Target, a bacterial MxaD family protein: MKTVTESVNFNHSAKVIWEIISDVSRSDWLPTVNKISIIDDCRVFEMDGMGSIKEKILECNHETMTLKYSAIETRTPIKHHLATMQLKSKGNDICELEWTTEIDPEVFSDAIYQGMLISVEGLKKVLTNKD

Starting design, a 94-residue minibinder: SRLIEELREALEGYSREARREFRKGGPNRPLAVLLLFWIDWALLTLDQLEEAEEIEDEEERERRKRELEEELREVFREIRKTYREIMRRKREEN

The predicted pose of the binder on its target:
């Protein structure tokens, strides 16, 4: 088992970022994800080349701005996956996103981390387009 | 085995190319991440093949090896496909 973490500051209030992240069916900021369908407490989508993925939303807490989710159905031979995204206000319309993913087998940890980085880049692009 | 070691060396080559593309930034970053995922999958499958050689029951060993070899062929097909797409896009950018 391995844990990877990325922490990013944004020149936006935490609420602005949280409105994007907590809308769990929103895929325009995720460059590897096409369309997200919601079924019960799960989001289902396809990643190009990787087939269908089902993620269970374990927590979406609007008071703490915490989203937890886990990949529960995937073709990739993953034994454990748990991701946590938490926003912390830093005042002055600045916030910090802390994104943590637990992964087993550990061999996937580097690709997972790189995927988190391109997702952060996608989030920044959506924010820039809002002007 | 020697074959497994040769395949690991090939995967390291693909990994270096994927990481180079990721560091460049730009529109190939998502494909580079996808290639890294396939490479990691192949590396895991190779580890499992080495583990399968130690299965004592011959019938179970051969069944497991056949499953893993088929999976490995599929994953390598995806690696080559993704790598060719990255190279194709690079030519169009130039």
């Amino acid at each position: 088992m391995k844990t990877v973490t990325e922490s990013v500051n944004f020149n936006h209030s935490a609420k602005v970022i949280w409105e994007i992240i907590s809308d769990v069916s929103r895929s325009d900021w995720l460059p590897t994800v096409n369309k997200i369908s919601i079924i019960d407490d799960c989001r289902v989508f396809e990643m190009d080349g990787m087939g269908s993925i089902k993620e269970k939303i374990l927590e979406c807490n609007h008071e703490t701005m915490t989203l937890k989710y886990s990949a529960i159905e995937t073709r990739t031979p993953i034994k454990h996956h748990l991701a946590t995204m938490q926003l912390k206000s830093k005042g002055n319309d600045i916030c910090e996103l802390e994104w943590t993913t637990e992964i087993d087998p550990e061999v996937f940890s580097d690709a997972i981390y790189q995927g988190m980085l391109i997702s952060v880049e996608g989030l920044k692009k959506v924010l820039t387009n809002k002007d | 085995s020697r074959l497994i070691e040769e395949l690991r060396e090939a995967l390291e080559g693909y990994s270096r190319e994927a990481r180079r593309e990721f560091r460049k930034g730009g529109p190939n970053r998502p494909l580079a991440v996808l290639l890294l995922f396939w490479i990691d999958w192949a590396l895991l499958t190779l580890d499992q093949l080495e583990e399968a050689e130690e299965i004592e029951d011959e019938e179970e060993r051969e069944r497991r090896k056949r499953e893993l070899e088929e999976e490995l062929r599929e994953v390598f097909r995806e690696i080559r496909k993704t790598y060719r797409e990255i190279m194709r896009r690079k030519r169009e950018e130039n």

The site combines a helical stretch of the target, from Val107 to Ile118, with Met50 on a strand and loops bearing Pro31, Gly49, Arg75 to Pro77 and Pro105. The binder lays its second helix across this largely nonpolar surface, while Arg19 and Phe22 reach in from its first.

None of these binders has been made or tested, and all structures and binding effects are predictions. Each variant is built on the incumbent, the best design so far, and compared with it. Edited residues are always the binder's.

## Variant 1: positions 34 and 74

Q: What does Leu34Ala+Glu74His do?

A: Leu34 rests on the target's Met50, and Glu74, in the third helix, grazes its Arg75. The pair is predicted to bind worse. Ala34 meets the target's Gly49 and Met50, while His74 still only brushes Arg75. Losing nonpolar bulk beside the methionine could hurt, but the two effects cannot be separated.

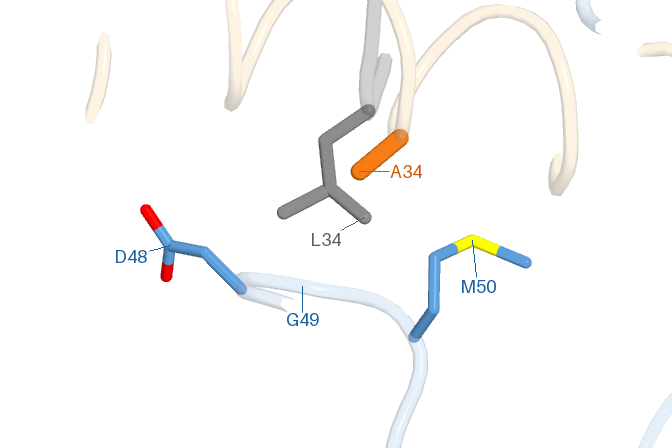
Leu34Ala near Asp48, Gly49 and Met50, with the old side chain gray, the new one orange and target residues blue. In every panel, a dashed line is a polar contact in that particular model; only those that persist from model to model count as bonds in the text.

## Variant 2: position 71

Q: How does Glu71Trp fare?

A: Glu71, in the third helix, has no consistent partner on the target. The variant ranks worse. The tryptophan only skims the target's Arg75, so its large ring may be trading away a favorable charge for little packing.

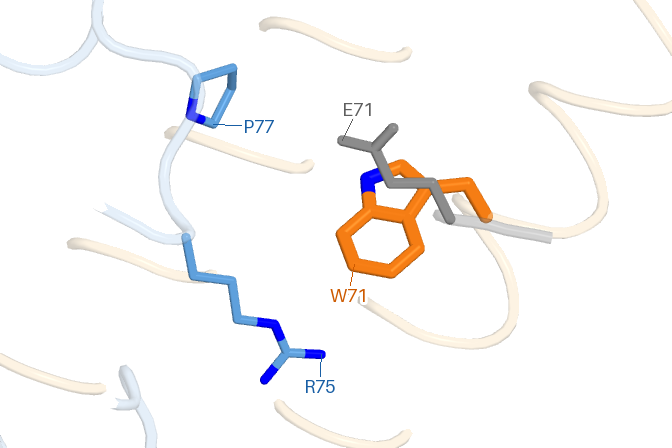
Glu71Trp near the target's Arg75 and Pro77.

## Variant 3: position 74

Q: What happens with Glu74Ala?

A: The edit removes the glutamate that grazes the target's Arg75. The ranking is essentially unchanged, and the incumbent stays. Alanine makes no lasting contact, which suggests that the glutamate contributes little despite the opposite charge nearby.

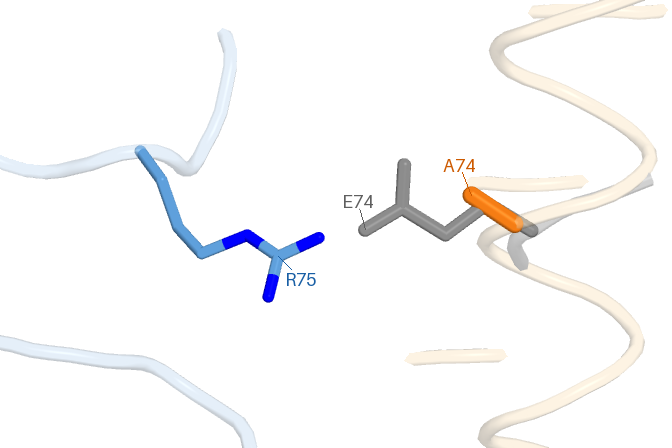
Glu74Ala near the target's Arg75.

## Variant 4: position 74

Q: And Glu74Tyr?

A: The same lightly engaged glutamate becomes an aromatic residue. This is predicted to boost binding, and the variant becomes the incumbent. Tyr74 lies against the target's Arg75 and hydrogen bonds to the backbone of its Gly49. A long ring with a polar tip can do both, which probably outweighs the contacts lost elsewhere, including binder Arg19's salt bridge to target Asp110.

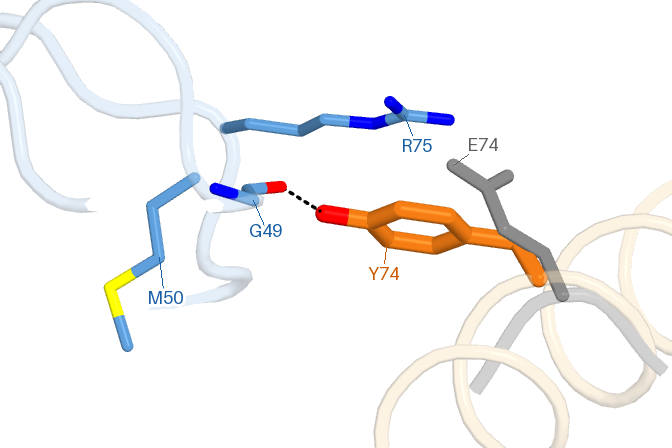
Glu74Tyr with the target's Gly49, Met50 and Arg75.

## Variant 5: position 29

Q: What is the effect of Arg29Met?

A: Arg29, in the second helix, leans on the target's Ile118. Predicted binding holds steady, and the edit is not kept. Methionine touches the same isoleucine, so the contact seems to need no positive charge.

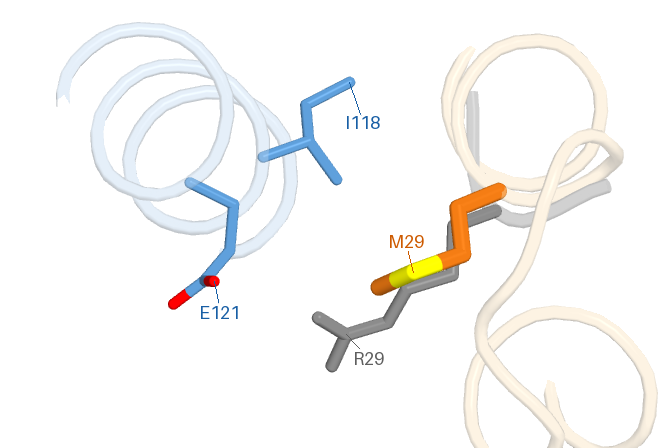
Arg29Met near the target's Ile118 and Glu121.

## Variant 6: position 37

Q: What comes of Phe37Trp?

A: Phe37 sits mid-interface, among the target's Met50, Thr76, Phe108 and Ala111. The variant ranks about level, so phenylalanine stays. Trp37 keeps those partners, adds the target's Ile78 and Ile112, and hydrogen bonds to Thr76. There appears to be room for a larger ring, though the extra contacts bring no clear gain.

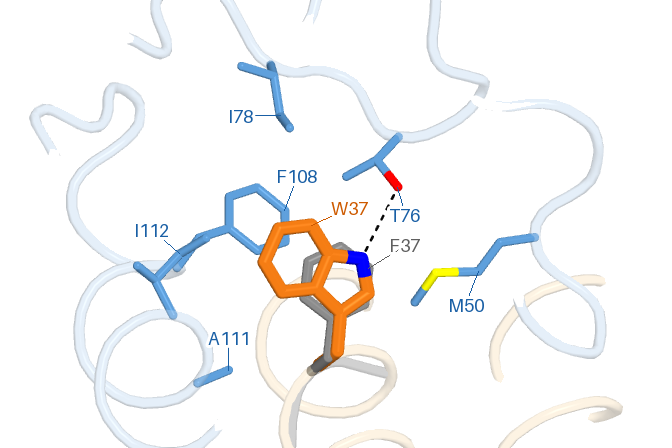
Phe37Trp among the target's Met50, Thr76, Ile78, Phe108, Ala111 and Ile112.

## Variant 7: position 74

Q: How does Tyr74Val compare?

A: Tyr74 spans the target's Arg75 and Gly49 backbone. With valine, the design is predicted to bind worse. Val74 hardly reaches Arg75 and loses the hydrogen bond, probably because it is short and has no polar tip. Binder Arg19 regains its salt bridge, but that does not compensate.

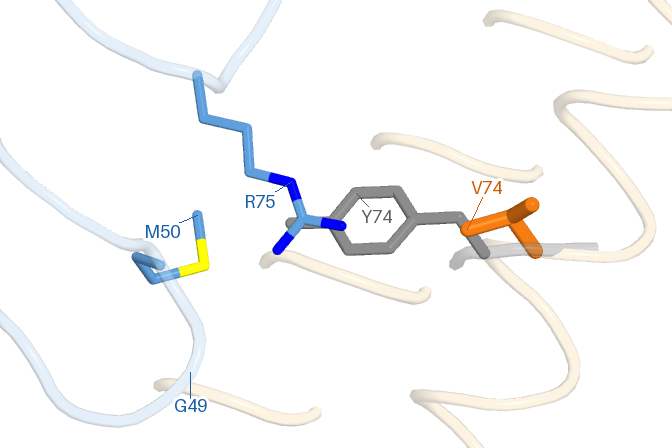
Tyr74Val with the target's Gly49, Met50 and Arg75.

## Variant 8: positions 29 and 30

Q: What does Arg29His+Pro30Tyr do?

A: Both old residues touch the target's Ile118, and Pro30 also meets its Pro31. The ranking hardly moves, and neither edit is kept. His29 just brushes the target's Gln114, while Tyr30 covers its Thr32 and Ile118. The tyrosine may make up for contact lost at position 29.

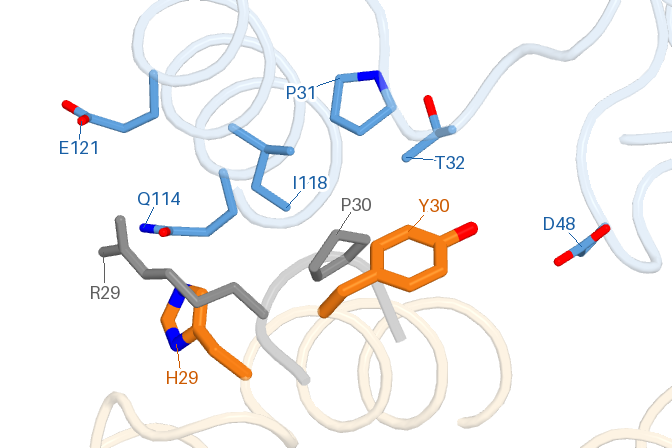
Arg29His+Pro30Tyr near the target's Pro31, Thr32, Gln114 and Ile118.

## Variant 9: positions 36 and 37

Q: What about Leu36Phe+Phe37Met?

A: Leu36 grazes the target's Ala111 and Gln114, next to Phe37 in its mostly nonpolar patch. Predicted binding is about the same, so the incumbent remains. Phe36 settles more fully on both partners, while Met37 keeps the target's Met50, Phe108 and Ala111 but loses Thr76. Both edits may be neutral, or their effects may cancel.

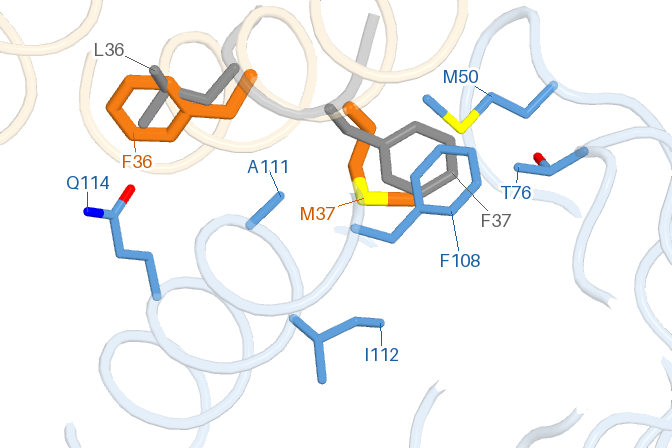
Leu36Phe+Phe37Met among the target's Met50, Thr76, Phe108, Ala111 and Gln114.

## Variant 10: position 71

Q: How does Glu71Asp fare?

A: In this incumbent, Glu71 lightly touches the target's Pro77. Shortening it is predicted to diminish binding. Asp71 makes no regular contact, and binder Leu44 also loses Pro77. Since aspartate keeps the charge, charge alone cannot explain both results here. Aspartate and tryptophan each favor helices less than glutamate does, which may matter.

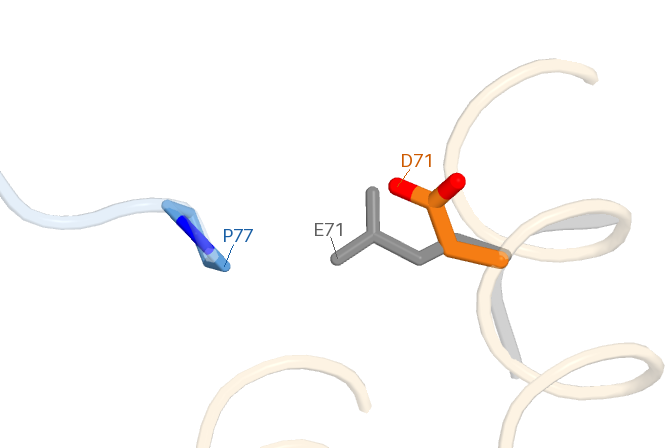
Glu71Asp near the target's Pro77.

## Variant 11: position 30

Q: What happens with Pro30Arg?

A: Pro30 nestles against the target's Pro31 and Ile118. The variant ranks worse. Arg30 touches the target's Pro31 and Thr32 and forms a salt bridge with its Asp48, but leaves Ile118. An ion pair may be poor compensation for that nonpolar contact, which tyrosine preserved in variant 8.

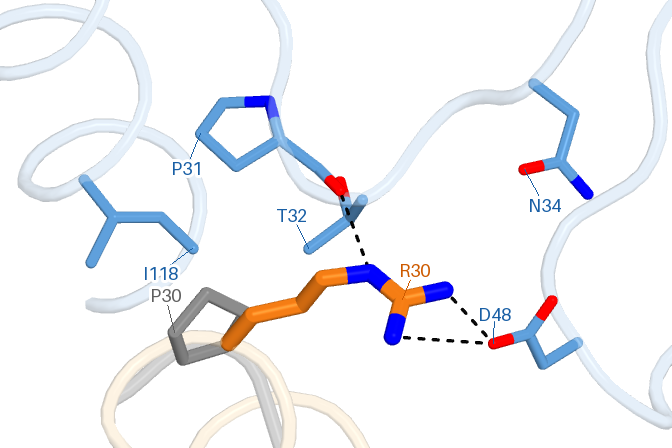
Pro30Arg near the target's Pro31, Thr32, Asp48 and Ile118.

## Variant 12: position 44

Q: What is the effect of Leu44Met?

A: Leu44, further along the second helix, fits against the target's Pro77, Pro105 and Phe108. Methionine is predicted to bind far worse. It keeps all three partners and adds the target's Val107, while binder Asp40 loses Phe108. These contacts do not explain so large a drop, though branched leucine may fit better than a long, flexible chain.

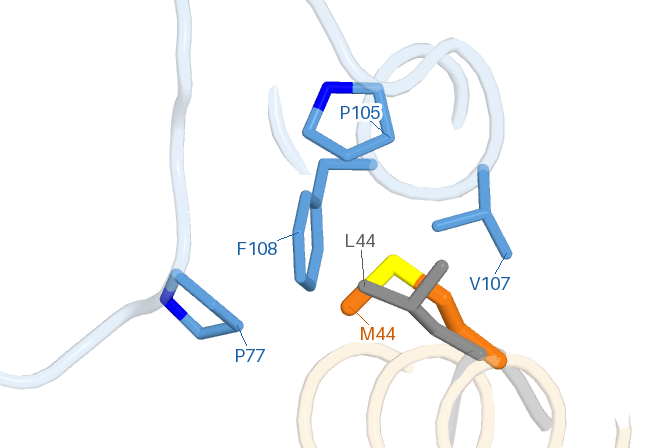
Leu44Met among the target's Pro77, Pro105, Val107 and Phe108.

## Variant 13: position 22

Q: What comes of Phe22Leu?

A: Phe22 reaches from the first helix to the target's Gln114 and Leu117. The edit is predicted to boost binding and joins Tyr74 in the incumbent. Leu22 touches only Gln114, and binder Arg19 recovers its salt bridge to target Asp110. A smaller side chain may let the helix sit more comfortably. The bridge alone is a doubtful explanation, since it also returns in variants that rank worse.

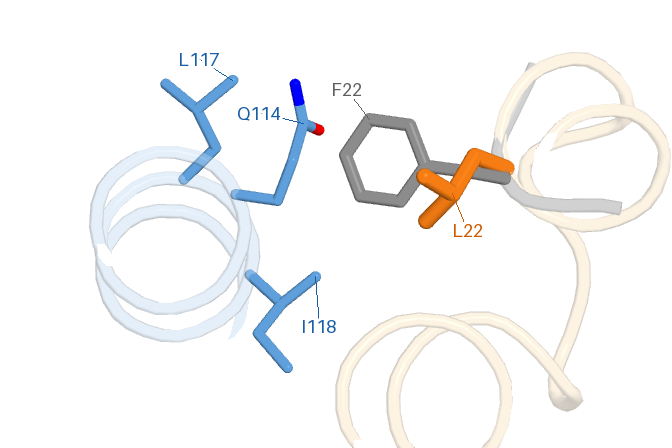
Phe22Leu near the target's Gln114, Leu117 and Ile118.

## Variant 14: positions 29 and 38

Q: How does Arg29Tyr+Trp38Asn compare?

A: Arg29 touches the target's Ile118, and Trp38 covers its Gly49 and Met50. Together the edits rank worse. Tyr29 keeps Ile118 and hydrogen bonds to the target's Gln114. Asn38 bonds to the Gly49 backbone but leaves Met50, and binder Tyr74 loses its own bond to Gly49. Removing the broad tryptophan ring is a plausible cause, though neither edit is tried alone.

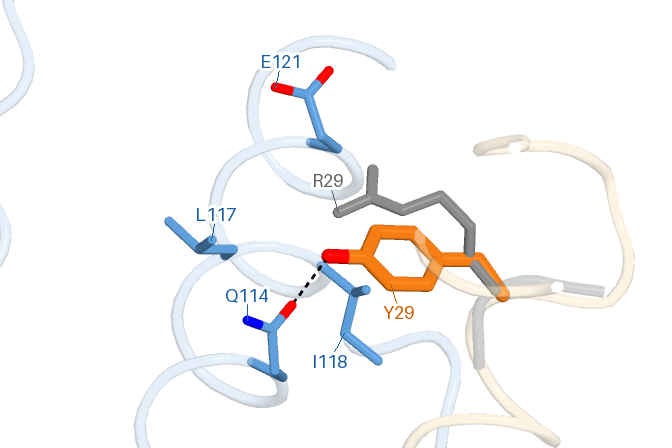
Arg29Tyr near the target's Gln114, Leu117, Ile118 and Glu121.

## Variant 15: position 37

Q: What does Phe37Gln do?

A: A polar amide replaces the ring that contacts the target's Met50, Thr76, Phe108 and Ala111. The design is predicted to bind worse. Gln37 retains only Ala111, probably because an amide is a poor partner for the greasy methionine and phenylalanine.

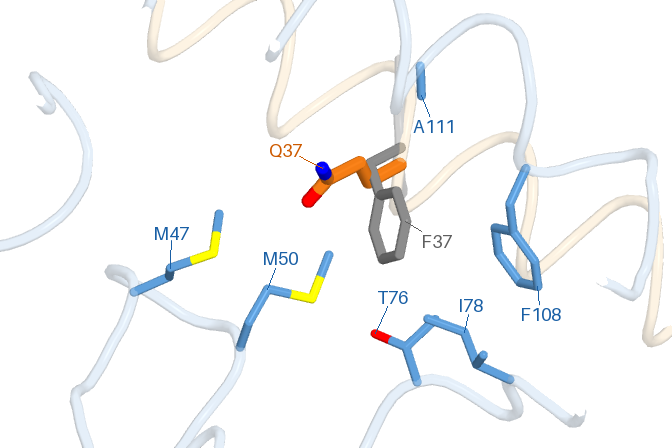
Phe37Gln among the target's Met50, Thr76, Phe108 and Ala111.

## Variant 16: position 40

Q: What about Asp40Met?

A: Asp40, in the second helix, lies against the target's Val107 and Phe108. The variant ranks about the same and is set aside. Met40 keeps both partners, and binder Leu36 gains contact with target Asp110 and Ala111. Methionine looks the better chemical match, but its bulk may offset any benefit.

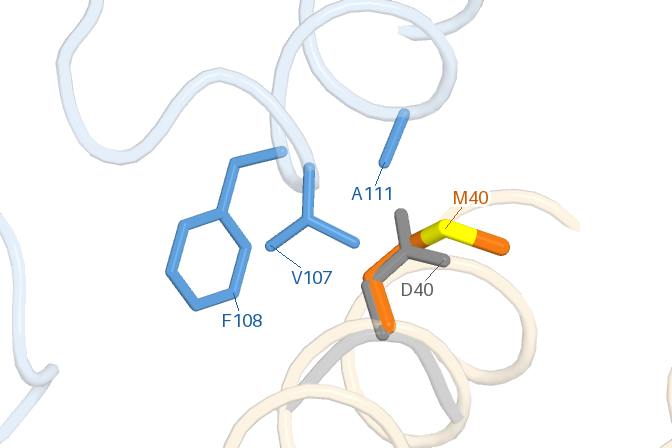
Asp40Met beside the target's Val107, Phe108 and Ala111.

## Variant 17: position 37

Q: How does Phe37Val fare?

A: This shrinks the side chain facing the target's Met50, Thr76, Phe108 and Ala111. Predicted binding is little changed, and Phe37 stays. Valine holds on to Met50 and Phe108, as tryptophan and methionine do and glutamine does not, so nonpolar character seems to matter more than size. Binder Tyr74 loses its bond to target Gly49, which suggests that bond is dispensable.

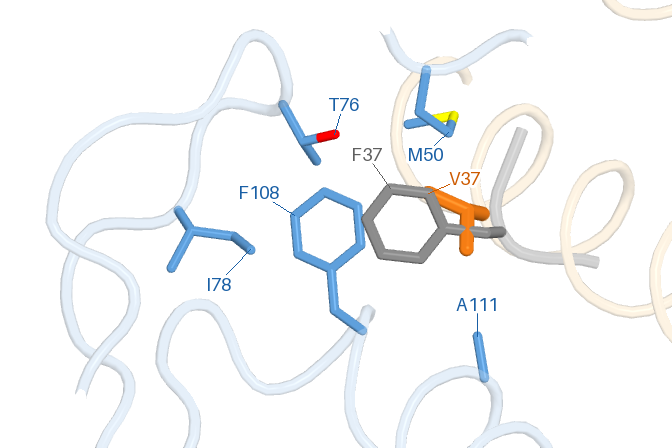
Phe37Val among the target's Met50, Thr76, Phe108 and Ala111.

## Variant 18: positions 29 and 40

Q: What happens with Arg29Gln+Asp40Ala?

A: Arg29 rests on the target's Ile118, and Asp40 on its Val107 and Phe108. The pair is predicted to bind better and becomes the incumbent. Both new residues keep those partners. Binder Val33, Leu34 and Leu36 gain contacts with target Gly115, Asp48 and Ala111 respectively, while Phe37 loses target Thr76. Removing charges beside nonpolar residues without adding bulk may help the helix settle, but neither edit can be credited alone.

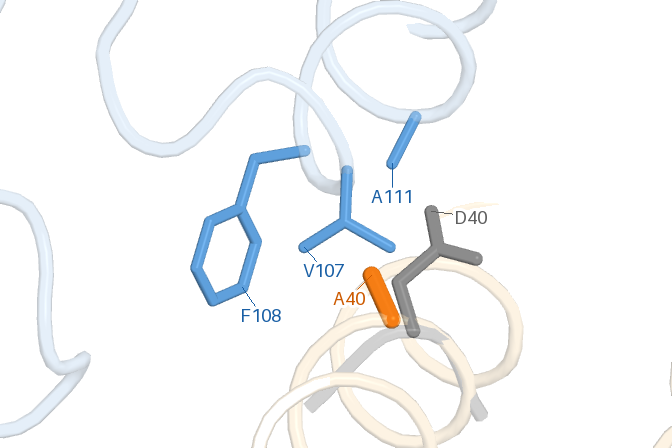
Asp40Ala beside the target's Val107, Phe108 and Ala111.

## The resulting design

The best design carries Phe22Leu+Arg29Gln+Asp40Ala+Glu74Tyr. It ranks far better than the start, and its interface is predicted with confidence.

Final sequence: SRLIEELREALEGYSREARRELRKGGPNQPLAVLLLFWIAWALLTLDQLEEAEEIEDEEERERRKRELEEELRYVFREIRKTYREIMRRKREEN

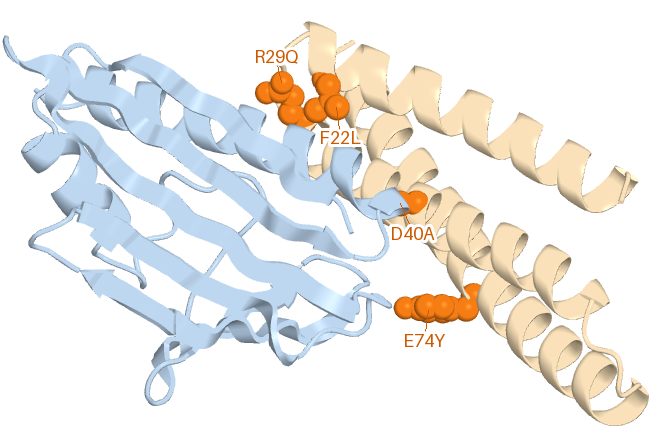
The final complex, with the target pale blue, the binder pale orange and the changed side chains as orange spheres.

## What this target wants

The predictions favor a largely nonpolar face on the binder's second helix. Position 37 accepts hydrophobic side chains of several sizes against target Met50 and Phe108, whereas position 44 strongly prefers leucine to methionine beside target Pro77 and Pro105. Leu34 and Trp38 cover target Met50 and look worth keeping, although each is changed only in a pair. Val33 and Trp41 make broad contacts but are never varied.

Around that core, the predictions favor leucine at 22, and uncharged glutamine at 29 together with small alanine at 40. They also favor tyrosine at 74, which in the final model both rests on and hydrogen bonds to target Arg75. Binder Arg19 pairs with target Asp110.

The edits to avoid are glutamine at 37, methionine at 44, arginine at 30, valine in place of Tyr74, and aspartate or tryptophan in place of Glu71. On this surface, an extra contact or salt bridge does not by itself improve predicted binding.